Mutating a nanobody against a YdhG-like protein

The starting design is a 117-residue nanobody that sits against strands and loops of a bacterial YdhG-like domain-containing protein. All structures and binding changes here come from a computer model's assessment of predicted interfaces, not from measurements.

Target: MTSPAHQAIIDKIDPQKRQEIQQLHDLITSIVPDWEQWETKGIMGWGRYSYQGSSKACSGEWFHIGLSANKTGLSVYIIPSDENGMLPEQAKDKLGVASIGKSCIRTKSITKLNLPELEKLLKQAKSIIDS

Starting nanobody: QVQLQESGGGLVEAGGSLRLSCLGSGLISRFNSVGWFRQAPGKEREFVASINFDNGTTNYADSVKGRFTISRDNAKNTVYLQMSSLKPEDTAVYYCAGFFGPFDEVWGQGTQVTVSS

Backbone model:
Amino acid sequence: MTSPAHQAIIDKIDPQKRQEIQQLHDLITSIVPDWEQWETKGIMGWGRYSYQGSSKACSGEWFHIGLSANKTGLSVYIIPSDENGMLPEQAKDKLGVASIGKSCIRTKSITKLNLPELEKLLKQAKSIIDS
Amino acid sequence: QVQLQESGGGLVEAGGSLRLSCLGSGLISRFNSVGWFRQAPGKEREFVASINFDNGTTNYADSVKGRFTISRDNAKNTVYLQMSSLKPEDTAVYYCAGFFGPFDEVWGQGTQVTVSS
Repeated sequence: MTSPAHQAIIDKIDPQKRQEIQQLHDLITSIVPDWEQWETKGIMGWGRYSYQGSSKACSGEWFHIGLSANKTGLSVYIIPSDENGMLPEQAKDKLGVASIGKSCIRTKSITKLNLPELEKLLKQAKSIIDS
Repeated sequence: QVQLQESGGGLVEAGGSLRLSCLGSGLISRFNSVGWFRQAPGKEREFVASINFDNGTTNYADSVKGRFTISRDNAKNTVYLQMSSLKPEDTAVYYCAGFFGPFDEVWGQGTQVTVSS
């Protein structure tokens, strides 16, 4: 199910990208149906937690999985890490045509992503948080 | 993405005041928080002050409480550090940093503050 907070964001996305965003939203929601859907900084979030980094300046509330779009493309955020570090970085060479940051997978179109690999990362994130 | 630029550093006599500015190339309100840090010669970089954009909370290192004030001006896209009652021990390169979530951070190039006795 799509929360009102997420639907409001989806409704503002350019129609050309809206179908792709809906497909990713459906995939994420199918994997983490019980996680809270909320919004921060224009990003659709699944899961909600408080963080405090090493510095007092680095604190707030964040999501475990995030999804956003802008004029240049789509961003999928996967925050949970395992013993080897951040999941997007570990899959850098497997995700298709994407720019990979520590926790962020950015691409111009869903058609350029290796969706089976993305699904694996999302399931790993679920397992890390729900275990 | 958003780049940060410090300005306002310089030479000031002990007991004096100085205002540092941290300007963003894009909207600084995209950060969860912005902080000021400083590094004196031969020392590690240390926290000075922060402002959390989600709840307005400010934090200060004990060494600067009561003397420094962090603030923001969204219209000017700038975070300020107002420094007063400056001491020679405040001499350092001052950096601003923006934090986006738990893992992403952007740092400015730094501005020198020198407090003479």

Numbering runs sequentially along each chain. The nanobody holds target K41 through backbone hydrogen bonds from S29 and F31 in CDR1 and a salt bridge from D54 in CDR2. Its CDR3 lies across a largely hydrophobic patch that includes target Y51, W62 and I79. Mutations are always in the nanobody, and each trial is compared with the parent, the best design so far.

Trial 1 is D104W, at a CDR3 aspartate that grazes target S103. Predicted affinity is far lower. The model finds no reliable pose, which suggests the bulky indole is hard to accommodate in this parent.

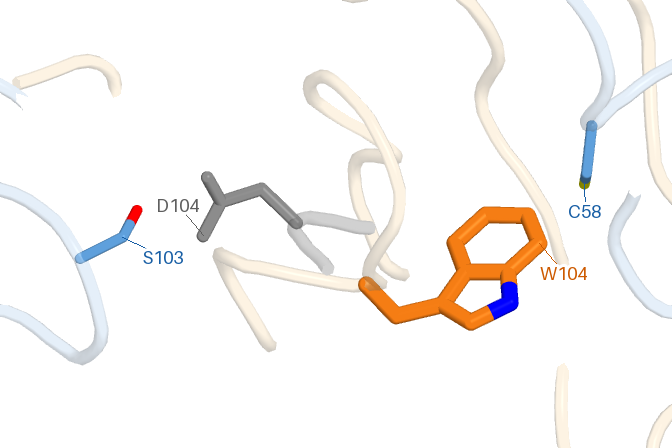
D104W near target C58 and S103, with the old side chain gray, the new one orange and target residues blue. The close-ups each come from a single predicted structure, whose polar contacts are dashed; the text follows the consensus of the predictions, so the two can differ.

Trial 2 makes N32L/N52Q/F103D. N32 brushes target K41, Y51, E61 and W62, N52 skims target S59, and F103 rests on target I79 and M86. Computed binding goes down. The pose shifts: L32 meets target I43, W62 and Y77, but the backbone bonds to K41 disappear. D103 loses I79, plausibly because a charge suits that greasy surface poorly.

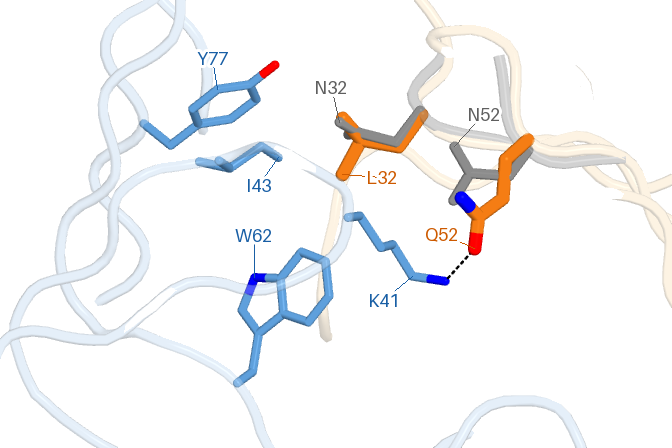
N32L/N52Q near target K41, I43, W62 and Y77, with the old binder laid onto the new pose.

Trial 3 tests N32F alone, at the same lightly touching CDR1 position. The modelled interaction gets much weaker. No dependable pose emerges, perhaps because the ring crowds the space between target K41 and W62.

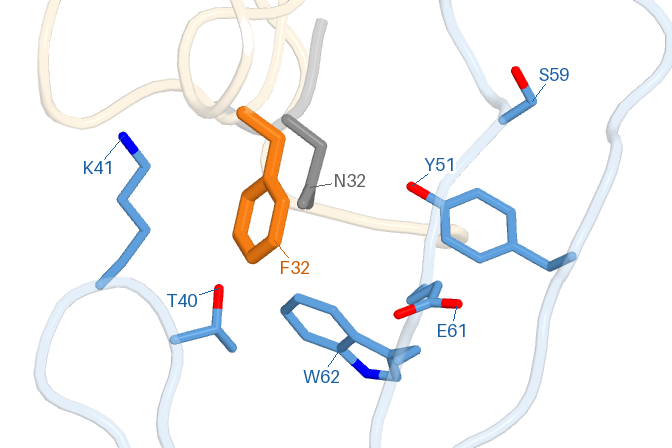
N32F among target K41, Y51, E61 and W62.

Trial 4 combines R30W/F100L/G101F. R30 grazes target K41, F100 leans on target I43 and W62, and G101 lies lightly against target Y51, C58 and W62. The set is predicted to destabilize the complex severely. The binder's placement becomes uncertain, and no single mutation can be blamed.

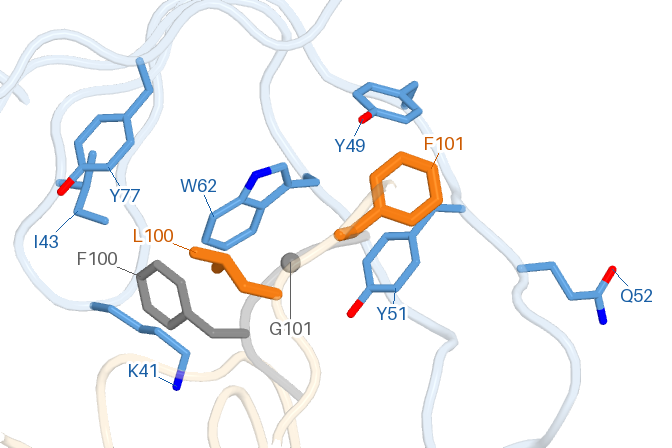
G101F/F100L near target I43, Y51, W62 and Y77.

Trial 5, F31Y/S33R/F100Y, changes F100 along with F31 and S33, which hydrogen-bond to target K41 and the target A57 backbone, respectively. Computed binding drops sharply. Without a trustworthy pose, there are no contacts to explain why.

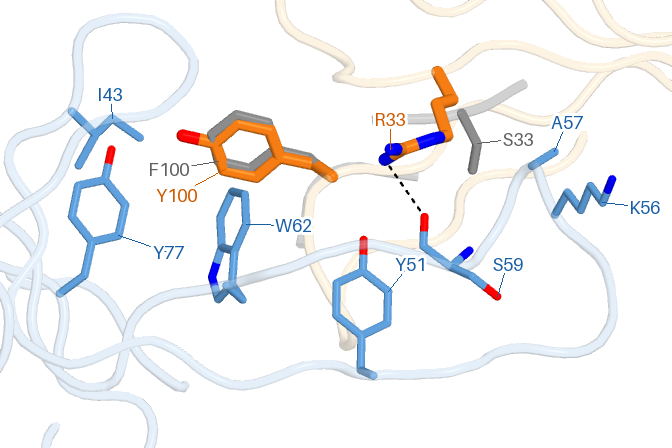
F100Y/S33R near target I43, Y51, A57 and W62.

In trial 6, S29N/F99G/G101Q replaces the serine bonded to target K41, a phenylalanine against target A57 and C58, and the CDR3 glycine. Predicted affinity is much lower. The model cannot settle on a pose, and moving a glycine within CDR3 may have reshaped the loop.

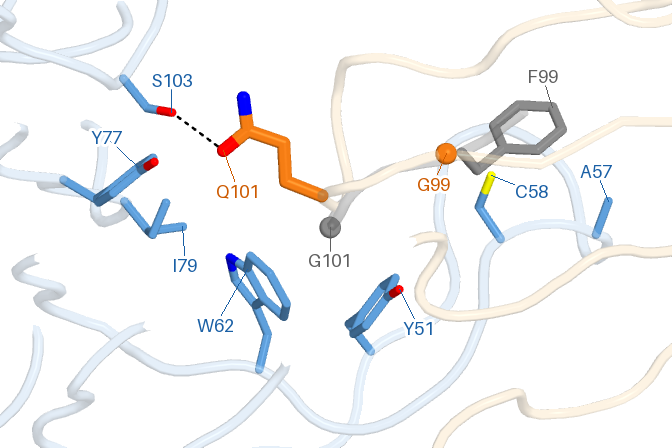
G101Q/F99G near target Y51, A57, C58 and W62.

Trial 7 is G35V/S50E/F100R. G35 lightly touches target A57, S50 sits against it, and F100 contacts target I43 and W62. The combination is predicted to weaken binding greatly. No credible pose results, possibly because two new charges face nonpolar surfaces.

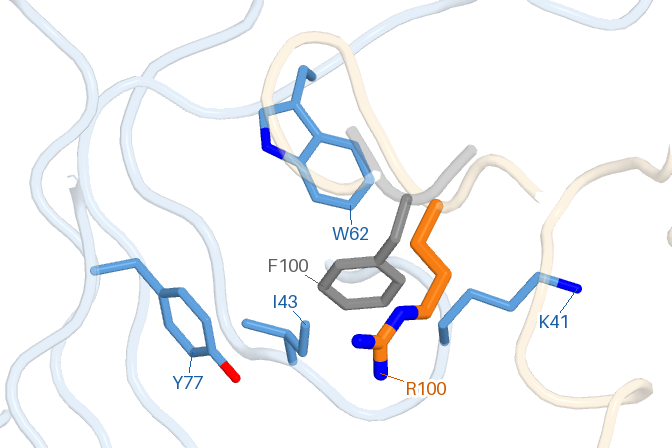
F100R near target K41, I43, W62 and Y77.

Trial 8 brings S33W/F53I/D104W. S33 bonds to the target A57 backbone, F53 has no steady contact, and D104 grazes target S103. The modelled interaction gets stronger, and this becomes the parent.

W33 lies against target C58 and S59 and hydrogen-bonds to target Y51 and the S59 backbone. Nanobody S50 takes over the bond to A57, while framework F37 loses its contacts. I53 makes no steady contact, and W104 only skims target A57 and C58. Since D104W alone fared badly, W33 is the likeliest contributor, offering both a broad ring and a hydrogen-bond donor, though it is not tested alone.

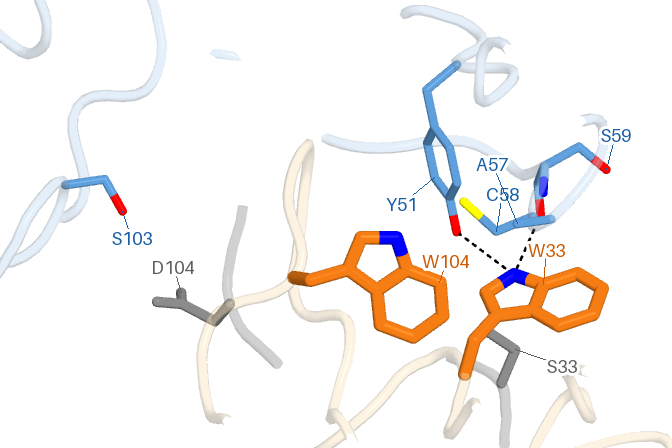
S33W/D104W near target Y51, A57, C58 and S59.

Trial 9, S29Q, lengthens a residue whose backbone bonds to target K41. Computed binding is essentially unchanged, so the parent stays. Q29 keeps the bond, as expected for a contact made by the main chain.

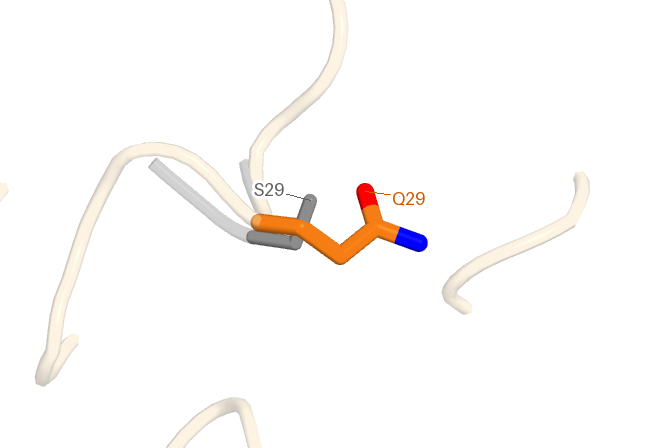
S29Q, with no target residue close enough to be drawn.

Trial 10 makes N32T/W33S/W104Y. N32 now rests on target W62, W33 engages target Y51, C58 and S59, and W104 skims target A57 and C58. Predicted affinity is far lower. The pose shifts, T32 contacts target K41, S33 returns to the A57 backbone, and Y104 has no steady partner. This fits an important role for W33, though all three mutations could contribute.

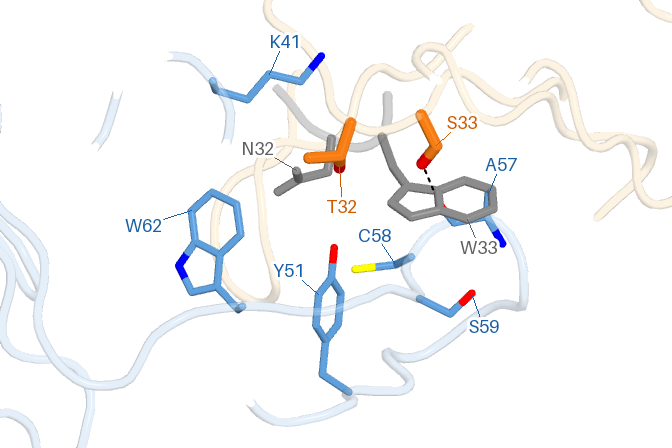
W33S/N32T near target K41, Y51, A57, S59 and W62.

Trial 11 is F99S, removing a ring that lies on target Y51 and C58. The mutation is predicted to stabilize the complex and is carried forward. S99 makes no steady contact itself, but nanobody G101 gains a backbone hydrogen bond to Y51 and P102 nestles against that tyrosine, while F100 lets go of target I43 and Y77. The smaller residue probably lets CDR3 settle more favorably around Y51.

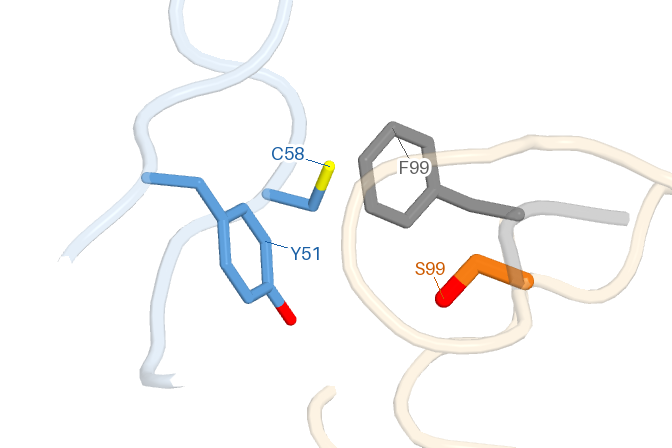
F99S beside target Y51 and C58.

Trial 12 tries F100M, where the phenylalanine now only brushes target W62. Predicted affinity holds about level, and the parent is kept. M100 sits more fully against W62, but a flexible chain there apparently offers no net advantage over the ring.

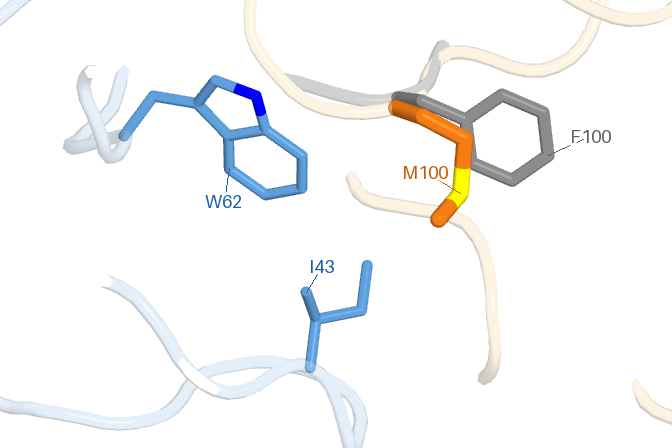
F100M beside target I43 and W62.

Trial 13 combines N32Q/D54Y/G101W. N32 grazes target T40, K41, Y51 and W62, D54 forms the salt bridge with K41, and the G101 backbone bonds to Y51. Computed binding falls steeply. The pose is unreliable, and both losing the charge pair and putting bulk at the glycine are plausible causes.

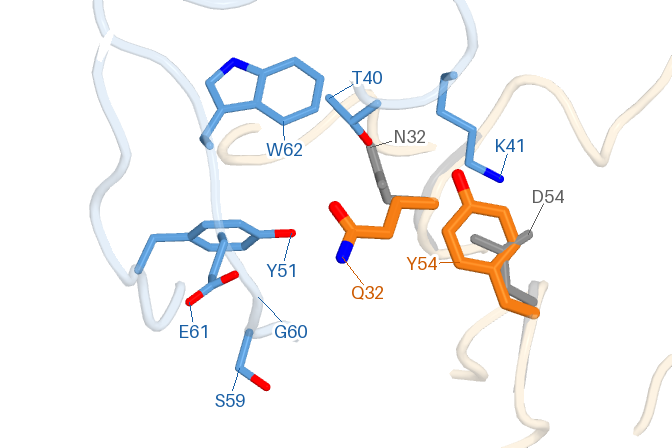
D54Y/N32Q near target K41, Y51 and W62, with the variant laid onto the earlier design's pose.

Trial 14, F103V, shrinks a side chain that rests on target I79. It is predicted to strengthen binding and gives a new parent. V103 contacts target I79, M86, K102 and S103. Elsewhere, nanobody Q1 bonds to target R106, N32 meets target W62, and E105 reaches target G101. A compact hydrophobic residue seems to let the loop approach more closely while still covering I79.

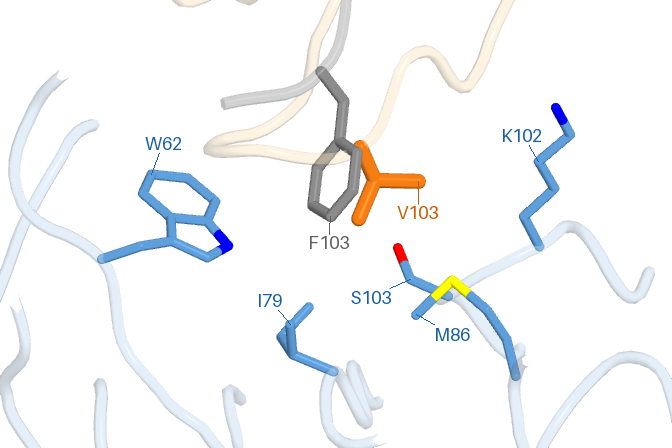
F103V among target W62, I79, M86, K102 and S103.

Trial 15 is W104N, at a tryptophan now lying against target A57 and C58. The modelled interaction is about as strong as before, so the parent stands. N104 has no steady contact and the pose shifts. Nanobody N32 gains a hydrogen bond to target Y51, while bonds to target R106, S59 and K56 are lost. These changes may roughly cancel.

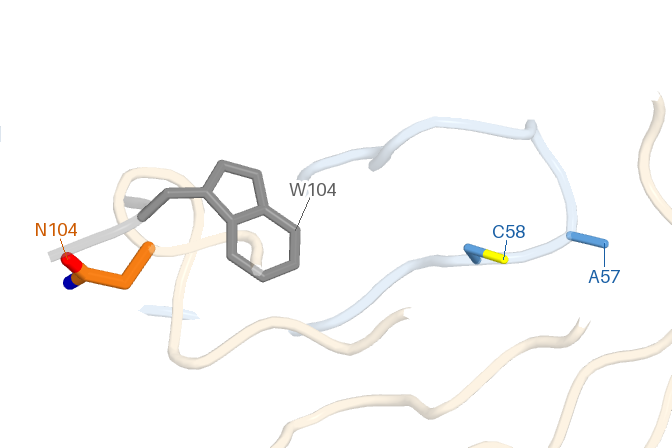
W104N beside target A57 and C58.

The best design overall comes from trial 14 and carries S33W/F53I/F99S/F103V/D104W. Its predicted affinity is far higher than the start's, and its interface is modelled with confidence.

Final nanobody: QVQLQESGGGLVEAGGSLRLSCLGSGLISRFNWVGWFRQAPGKEREFVASINIDNGTTNYADSVKGRFTISRDNAKNTVYLQMSSLKPEDTAVYYCAGSFGPVWEVWGQGTQVTVSS

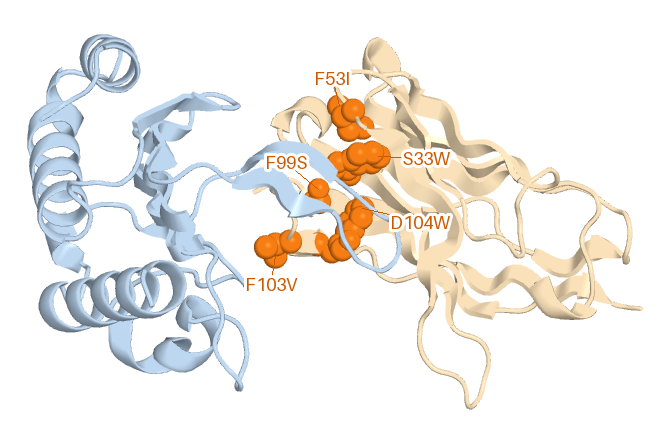
The final complex, with the target pale blue, the binder pale orange and side chains that differ from the start as orange spheres.

The predictions favor a binder that holds target K41 with backbone bonds from positions 29 and 31 and an acidic residue at 54. They favor tryptophan at 33 against target C58 and S59, with serine at 50 bonding to the target A57 backbone. In CDR3, they prefer a small serine at 99, glycine and proline at 101 and 102 against target Y51, and a compact hydrophobic residue at 103 for target I79 and M86. Binder E105 adds hydrogen bonds to target K102 and S103.

Positions 29 and 100 each tolerate a substitution, as does 104 in the final design. The predictions argue against phenylalanine at 32 and, less certainly because these come only in combinations, against replacing G101, losing D54 or putting charge at 100 or 103. Above all, they favor fit over size: both single mutations that raise computed binding make a side chain smaller.